Student: The target is the electron transport complex protein RnfG from Bacteroidales, or possibly one domain of it: MPEKKEITICLGSSCFARGNKKTLQVIQKFIQDHNLEQHVFFHGGHCFGHCEKAPILRINKRIYEQVDSLNVIDILSDEFEGYY

The starting binder is a nanobody, numbered sequentially along its chain: QVQLVESGGGLVQSGDSLRLSCTASGRLSDFLDMGWYRQAPGKRRELVADIGIFGNTRYADSVKGRFTISRDNTKDTVYLQMNSLKPEDTAVYYCNAVSLETLEEYWGKGTQVTVSS

A model of the two together, with the target as the first chain:
């Protein structure tokens, strides 16, 4: 069984203010389209440091900065390689 | 506007069970995650358990094996089944949810759980 992944979105108006709706939808759709639901804990968490590099996405211990609806697709494709 | 309403708290003896309920004013699919936190007098609020949009769960080490979080999407309700309660579990228990659309946190008013020895 592939390892479960924890995907954390940093909460807070300045970190993930209005621009992150589309990114969240892309993440959700990616997980659903590839039937990855049983391998993912997708949740909000508090800041991992300065929000100057927001939007921040953490997958397990890996931190991704300046995440948007386009680059998140590449991040997810890499992270879930071999899962589907 | 999201409203979270908790119920099920009370005074019980050590070793007893309780089931807390948290009913949301909207659909559970409108939340990225939902969970339970607790705060004992003089202590910081701490995570007890949460459940993500895809059904995976997470528990504090102090409650693993004794507490179970679950949800019922037909009733838009999240449950915390608390077994083998200990005096250390005495706290106000708060329901928490994160909106999928806005990433804002919402909190219930809390329900008191008191476990006597």
């Amino acid at each position: 069984m592939p390892e479960k992944k924890e995907i954390t979105i940093c909460l807070g108006s300045s970190c993930f203010a209005r621009g992150n709706k589309k990114t969240l939808q892309v993440i959700q759709k990616f997980i659903q389209d590839h039937n990855l639901e049983q391998h993912v804990f997708f949740h909000g968490g508090h800041c991992f440091g300065h929000c100057e590099k927001a939007p921040i996405l953490r997958i397990n211990k890996r931190i991704y900065e300046q995440v948007d609806s386009l680059n998140v697709i590449d991040i997810l494709s890499d992270e879930f390689e071999g899962y589907y | 506007q999201v409203q979270l309403v908790e119920s099920g708290g009370g005074l019980v003896q050590s070793g007893d069970s309780l089931r807390l309920s948290c009913t949301a004013s909207g659909r559970l699919s409108d939340f990225l995650d939902m969970g339970w936190y607790r705060q004992a007098p003089g202590k910081r609020r701490e995570l007890v358990a949460d459940i993500g949009i895809f059904g995976n769960t997470r528990y504090a080490d102090s409650v693993k094996g004794r507490f179970t979080i679950s949800r019922d999407n037909t009733k838009d309700t999240v449950y915390l089944q608390m077994n083998s309660l200990k005096p250390e579990d005495t706290a106000v228990y708060y329901c928490n949810a994160v909106s999928l659309e806005t990433l804002e946190e919402y909190w219930g008013k809390g329900t008191q759980v008191t476990v006597s020895s």

Where do they meet?

Tutor: The site spans the target's strand residues I9 and V40 to G44, helical residues including K21, L24, Q28 and I31, and loop residues including K4, L11, F16 and E37. Every structure here, and every gain, loss or tie, is a computational estimate, not a measurement. Each variant is compared with the template, the best design so far.

Student: First comes L32->Y/D50->P/N56->D. The binder's L32, in CDR1, rests on target F42 and H43. In CDR2, D50 touches F41, while N56 hydrogen-bonds to K4 and the E37 and V40 backbone. True or false: predicted binding falls.

Tutor: True, and steeply, leaving no reliable pose. Proline may distort the binder's strand, and aspartate cannot donate hydrogen bonds as asparagine does, but their effects can't be separated.

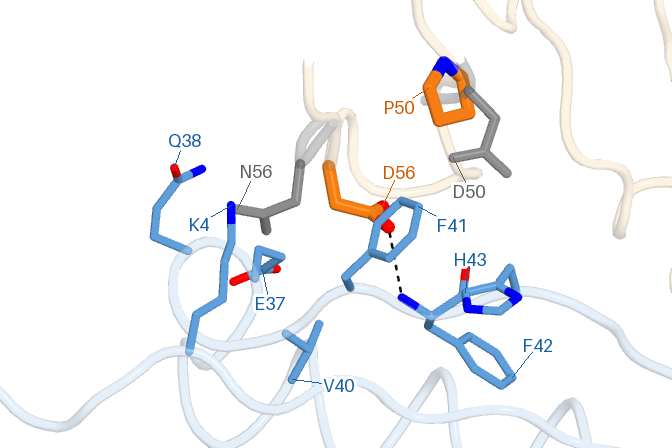
N56->D and D50->P near target K4, V40 and F41, with old side chains gray, new ones orange and target residues blue. These views use one predicted model apiece and draw its polar contacts as dashes; the text goes by what most predictions agree on, which may be fewer bonds.

Student: What's the likely effect of D50->F/F54->D/E105->L? Binder F54 lies against target Q28, I31, Q32, E37, V40 and F42; D50 touches F41, and E105, in CDR3, touches L11.

Tutor: Likely a large loss in binding, with no dependable placement. One suspect is the aspartate, which puts a charge beside target E37 and leaves a hydrophobic patch uncovered.

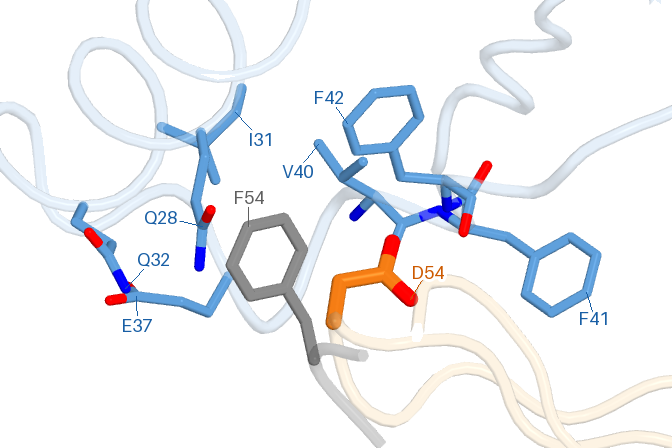
F54->D, laid onto the template's pose, near target I31, E37, V40 and F42.

Student: Does I51->Y/L103->Y disrupt association? Binder I51 grazes target F41, and L103 nestles among I9, L11, F16 and L24.

Tutor: Yes, association is predicted to suffer, and the pose becomes uncertain. Tyrosine may be too bulky for the leucine's niche, or for position 51.

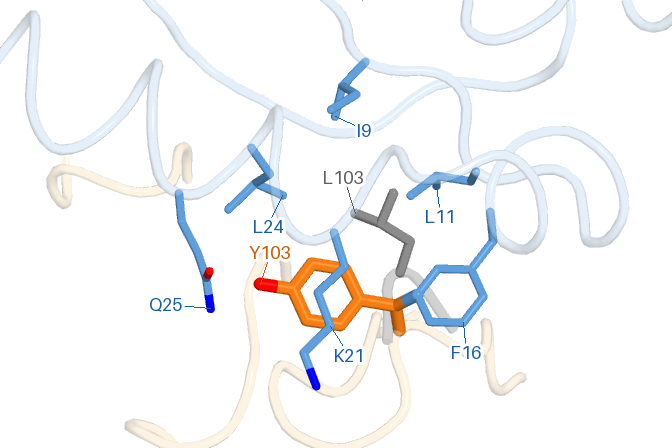
L103->Y near target I9, L11, F16 and L24.

Student: Might L32->R/D33->P make this a weaker binder? Both original residues touch target H43, and L32 also meets F42.

Tutor: Yes, much weaker in the prediction, with no trustworthy pose. Arginine brings charge to an aromatic surface, and proline may bend CDR1 out of shape.

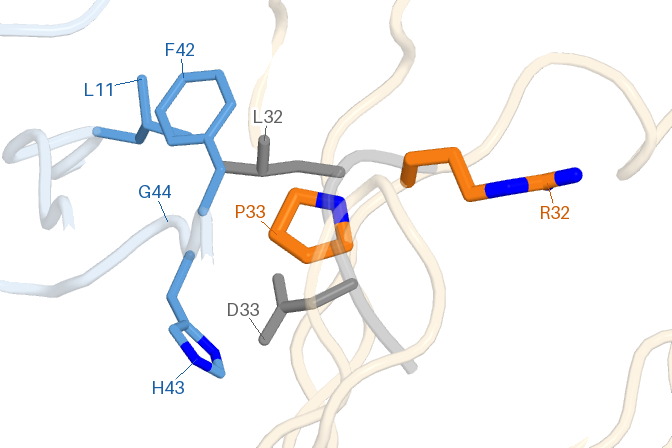
L32->R and D33->P near target F42, H43 and G44.

Student: In R58->I/L100->E, binder R58 starts with a salt bridge to target E6 and contact with F41, while L100 brushes L24 and Q28. True or false: the variant is expected to bind less well.

Tutor: True, far less well, and it finds no convincing position. Either losing the bridge or placing a charge near L24 could be responsible.

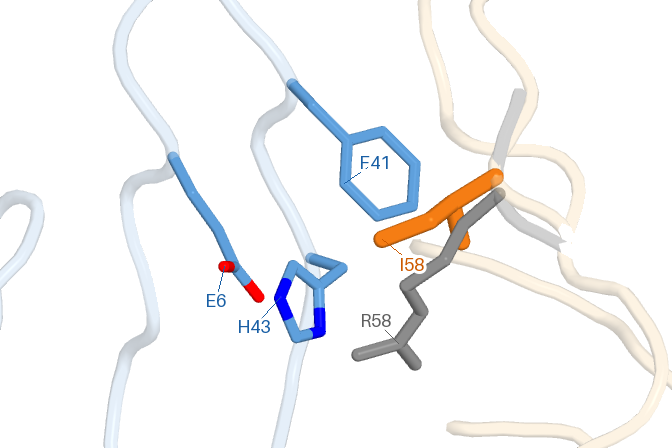
R58->I near target E6, F41 and H43.

Student: What should I expect from V98->Q/L100->T? Binder V98 sits against target L11, and L100 lightly touches L24 and Q28.

Tutor: Likely a large loss, without a credible pose. Both substitutions make CDR3 more polar where it faces target leucines, which plausibly weakens hydrophobic packing.

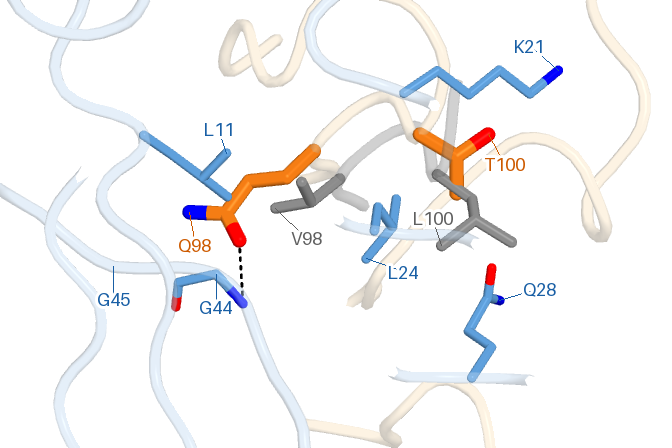
V98->Q and L100->T near target L11, L24 and Q28.

Student: Does R58->F/L100->D disrupt association? Again, binder R58 pairs with target E6, and L100 skims L24.

Tutor: Yes, severely in the model, which yields no firm pose. Each polar replacement of L100 has accompanied a large loss, hinting that its light contact matters, though none comes alone.

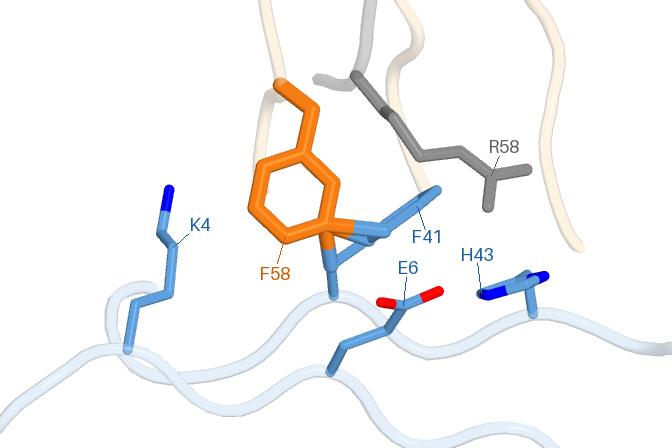
R58->F near target E6, F41 and H43.

Student: I wonder whether D33->N/F54->Y/T102->D weakens binding. Binder D33 touches target H43, F54 covers the patch around I31 and F42, and T102 has no lasting contact.

Tutor: Not weaker; predicted stronger, in fact, so this becomes the template. N33 keeps H43 and hydrogen-bonds to the G44 backbone. Y54 keeps I31, E37, V40 and F42 but loses Q28 and Q32, and D102 grazes F16. Elsewhere, binder E101 gains a backbone hydrogen bond with K21, while L103 leaves L11. The added hydrogen bonds may help, but no substitution can take sole credit.

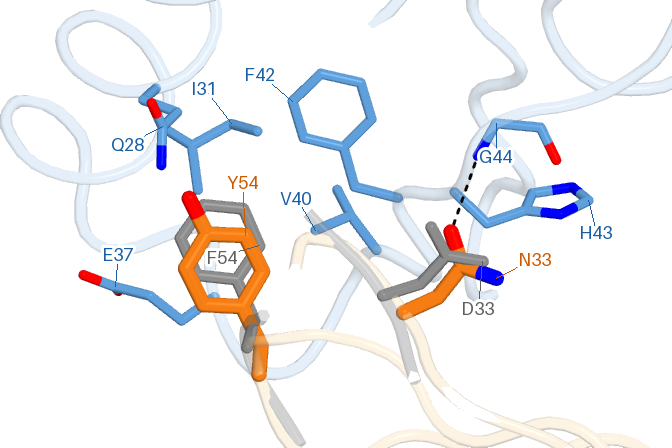
F54->Y and D33->N near target I31, F42, H43 and G44.

Student: Next is L32->F/R58->H, where binder L32 lies on target F42 and H43, and R58 bridges to E6. True or false: predicted binding drops.

Tutor: False; it is expected to bind about as well, and the template stays. F32 additionally reaches I9, L24 and G44, while H58 keeps F41 without the salt bridge. Binder D50 gains a hydrogen bond to H43, and I53 a backbone one to F42. Gains and losses may cancel, or the bridge may matter little.

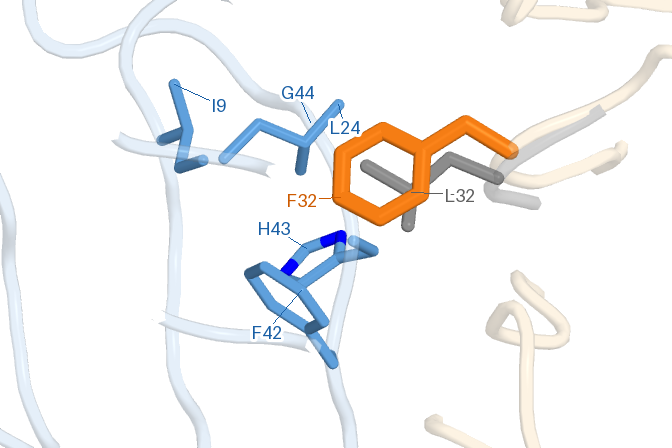
L32->F near target I9, L24, F42 and H43.

Student: What's the likely effect of Y54->L/E105->N? Binder Y54 contacts target I31, E37, V40 and F42, and E105 leans on L11.

Tutor: Likely a large loss, with the placement unresolved. Leucine is still hydrophobic, so the patch may need a broad, flat ring, although shortening residue 105 could also hurt.

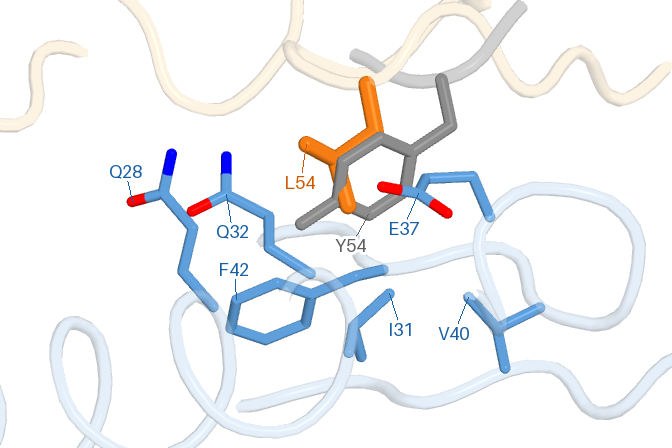
Y54->L near target I31, E37, V40 and F42.

Student: Does N33->D/L103->M/E105->D disrupt association? Binder N33 meets target H43 and G44, L103 now touches F16, N20 and L24, and E105 touches L11.

Tutor: Yes, it is predicted to weaken. D33 and D105 keep those contacts, so the G44 bond doesn't require asparagine. M103 shifts to I9, L11 and A17, and binder N56 stops packing against V40 and F41. Losing F16 and L24 may be the cost, or the extra negative charge at 33.

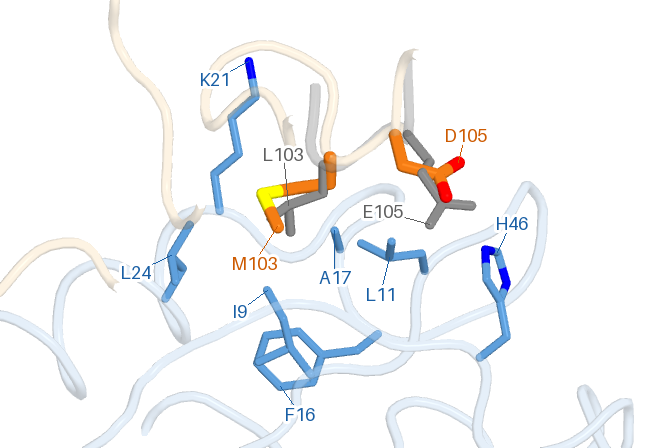
L103->M and E105->D near target I9, L11, F16 and L24.

Student: Would I53->T/Y54->Q/D102->L give a weaker binder? Its I53 just reaches target Q28 and F42, Y54 covers the I31 patch, and D102 skims F16.

Tutor: Yes, far weaker by prediction, with no settled pose. Once more the ring at 54 is gone, and the more polar CDR2 probably suits I31, V40 and F42 poorly.

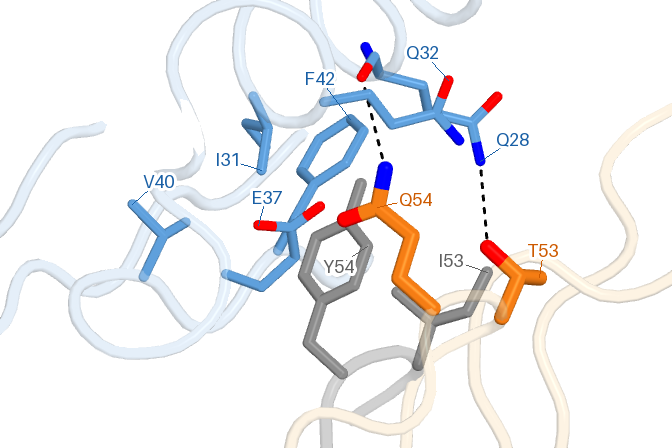
Y54->Q and I53->T near target Q28, I31, V40 and F42.

Student: Take L32->R/R58->S, with binder L32 on target F42 and H43, and R58 on E6 and F41. True or false: modelled binding declines.

Tutor: True, sharply, and no reliable pose emerges. Both variants with R32 fare badly, whereas F32 is tolerated, suggesting this spot prefers a hydrophobic side chain.

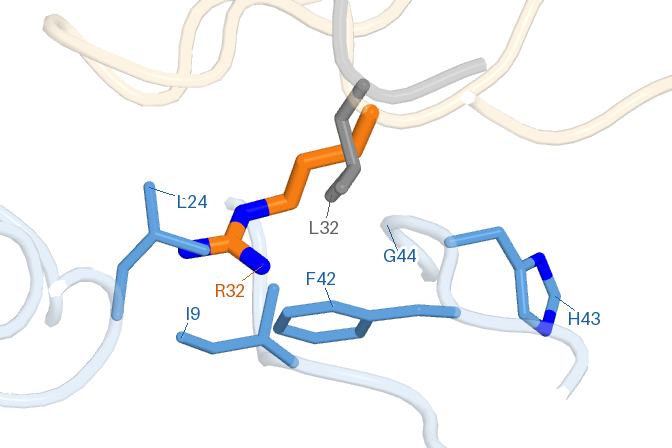
L32->R, laid onto the template's pose, near target I9, L24, F42 and H43.

Student: What's the likely effect of N33->T/D102->I? Binder N33 touches target H43 and bonds to G44, while D102 is at the edge of F16.

Tutor: Likely a loss. T33 retains H43 but not the hydrogen bond, perhaps being too short. I102 makes no stable contact, and although binder L103 regains L11, that seems not to compensate.

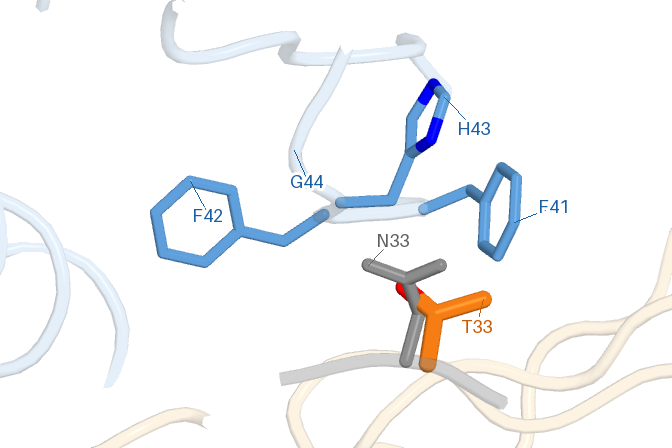
N33->T near target H43 and G44.

Student: Does M34->L/R58->G disrupt association? Binder M34 has no regular target contact, and R58 has its E6 bridge and F41 packing.

Tutor: No, association is predicted to improve, making this the template. L34 stays off the target, and G58 only brushes F41. The D50 bond to H43 and the I53 backbone bond to F42 appear, as they did with H58. Removing arginine may let CDR2 settle against the strand, though L34 could act indirectly. The salt bridge looks dispensable, so earlier losses involving 58 may owe more to the accompanying substitutions.

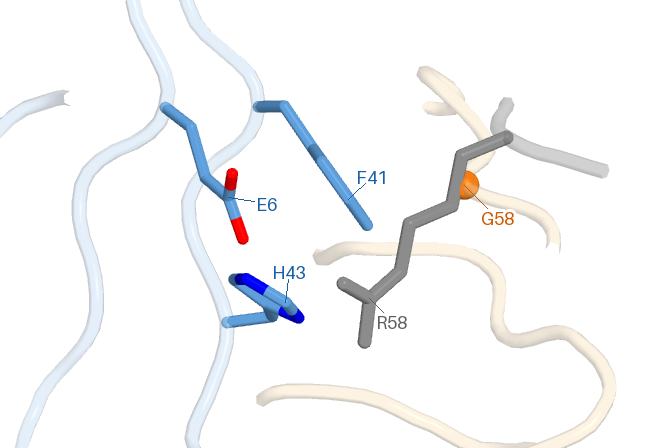
R58->G near target E6, F41 and H43.

Student: Could F31->Y/N56->G weaken binding? Binder F31 has no consistent contact, while N56 hydrogen-bonds to target K4 and the V40 backbone and packs against F41.

Tutor: No, the prediction is stronger binding, and both substitutions enter the template. Y31 remains off the target, G56 scarcely touches K4, V40 and F41, and binder I53 loses its packing and backbone bond with F42. The contacts don't explain this gain; glycine might ease the CDR2 turn.

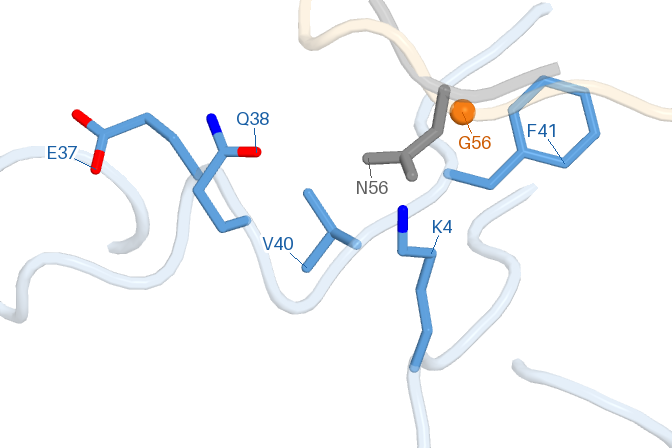
N56->G near target K4, V40 and F41.

Student: In Y54->R/G56->Y, binder Y54 starts on target I31, E37, V40 and F42, and G56 just beside K4, V40 and F41. True or false: predicted binding worsens.

Tutor: True, greatly, with no believable pose. Arginine probably fits the hydrophobic patch poorly despite nearby E37, and tyrosine at 56 may crowd the strand.

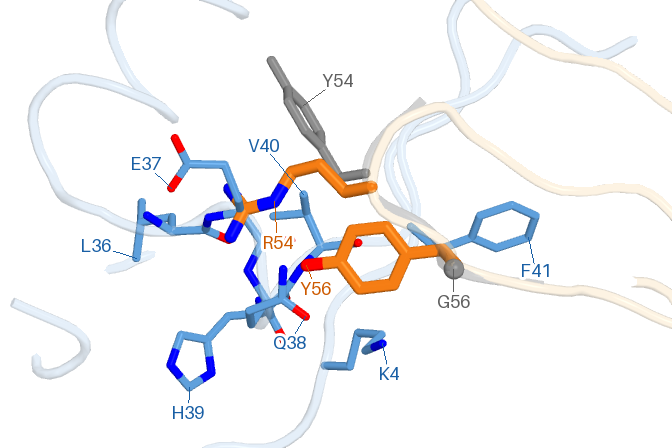
Y54->R and G56->Y, laid onto the template's pose, near target K4, E37, V40 and F41.

Student: Which design is best overall?

Tutor: The one carrying F31->Y/D33->N/M34->L/F54->Y/N56->G/R58->G/T102->D: QVQLVESGGGLVQSGDSLRLSCTASGRLSDYLNLGWYRQAPGKRRELVADIGIYGGTGYADSVKGRFTISRDNTKDTVYLQMNSLKPEDTAVYYCNAVSLEDLEEYWGKGTQVTVSS

It is predicted to bind far better than the starting design, with a confidently modelled interface.

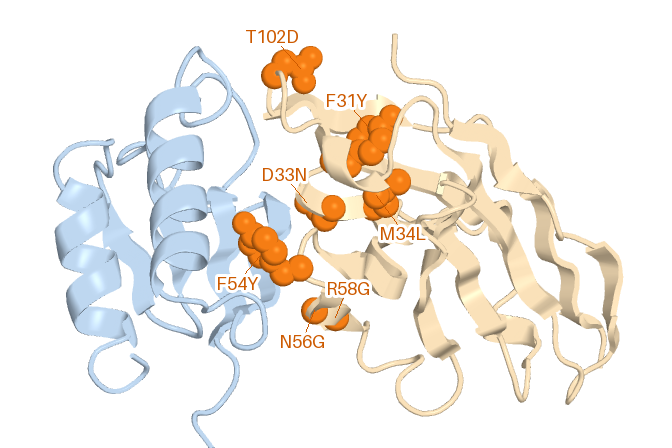
The final complex, with the target pale blue, the binder pale orange and side chains differing from the start as orange spheres.

Student: So what does this target want from a binder?

Tutor: The predictions favor an aromatic ring at binder position 54, over target I31, V40 and F42. Along the target's strand, they favor leucine or phenylalanine at 32, asparagine at 33 bonding to G44, and aspartate at 50 bonding to H43. Glycine suits 56 and 58, where the original polar contacts appear expendable.

In CDR3, they favor aliphatic side chains: V98 on target L11, L100 on L24, and L103 on F16, A17 and L24. Alongside them, binder E101 makes a backbone hydrogen bond with K21, and E105 packs on L11 and bonds to H46.

They disfavor non-aromatic residues at 54, arginine at 32, polar residues at 98 and 100, tyrosine or methionine at 103, and proline at 33 or 50. Because the substitutions always come in groups, each preference remains an inference.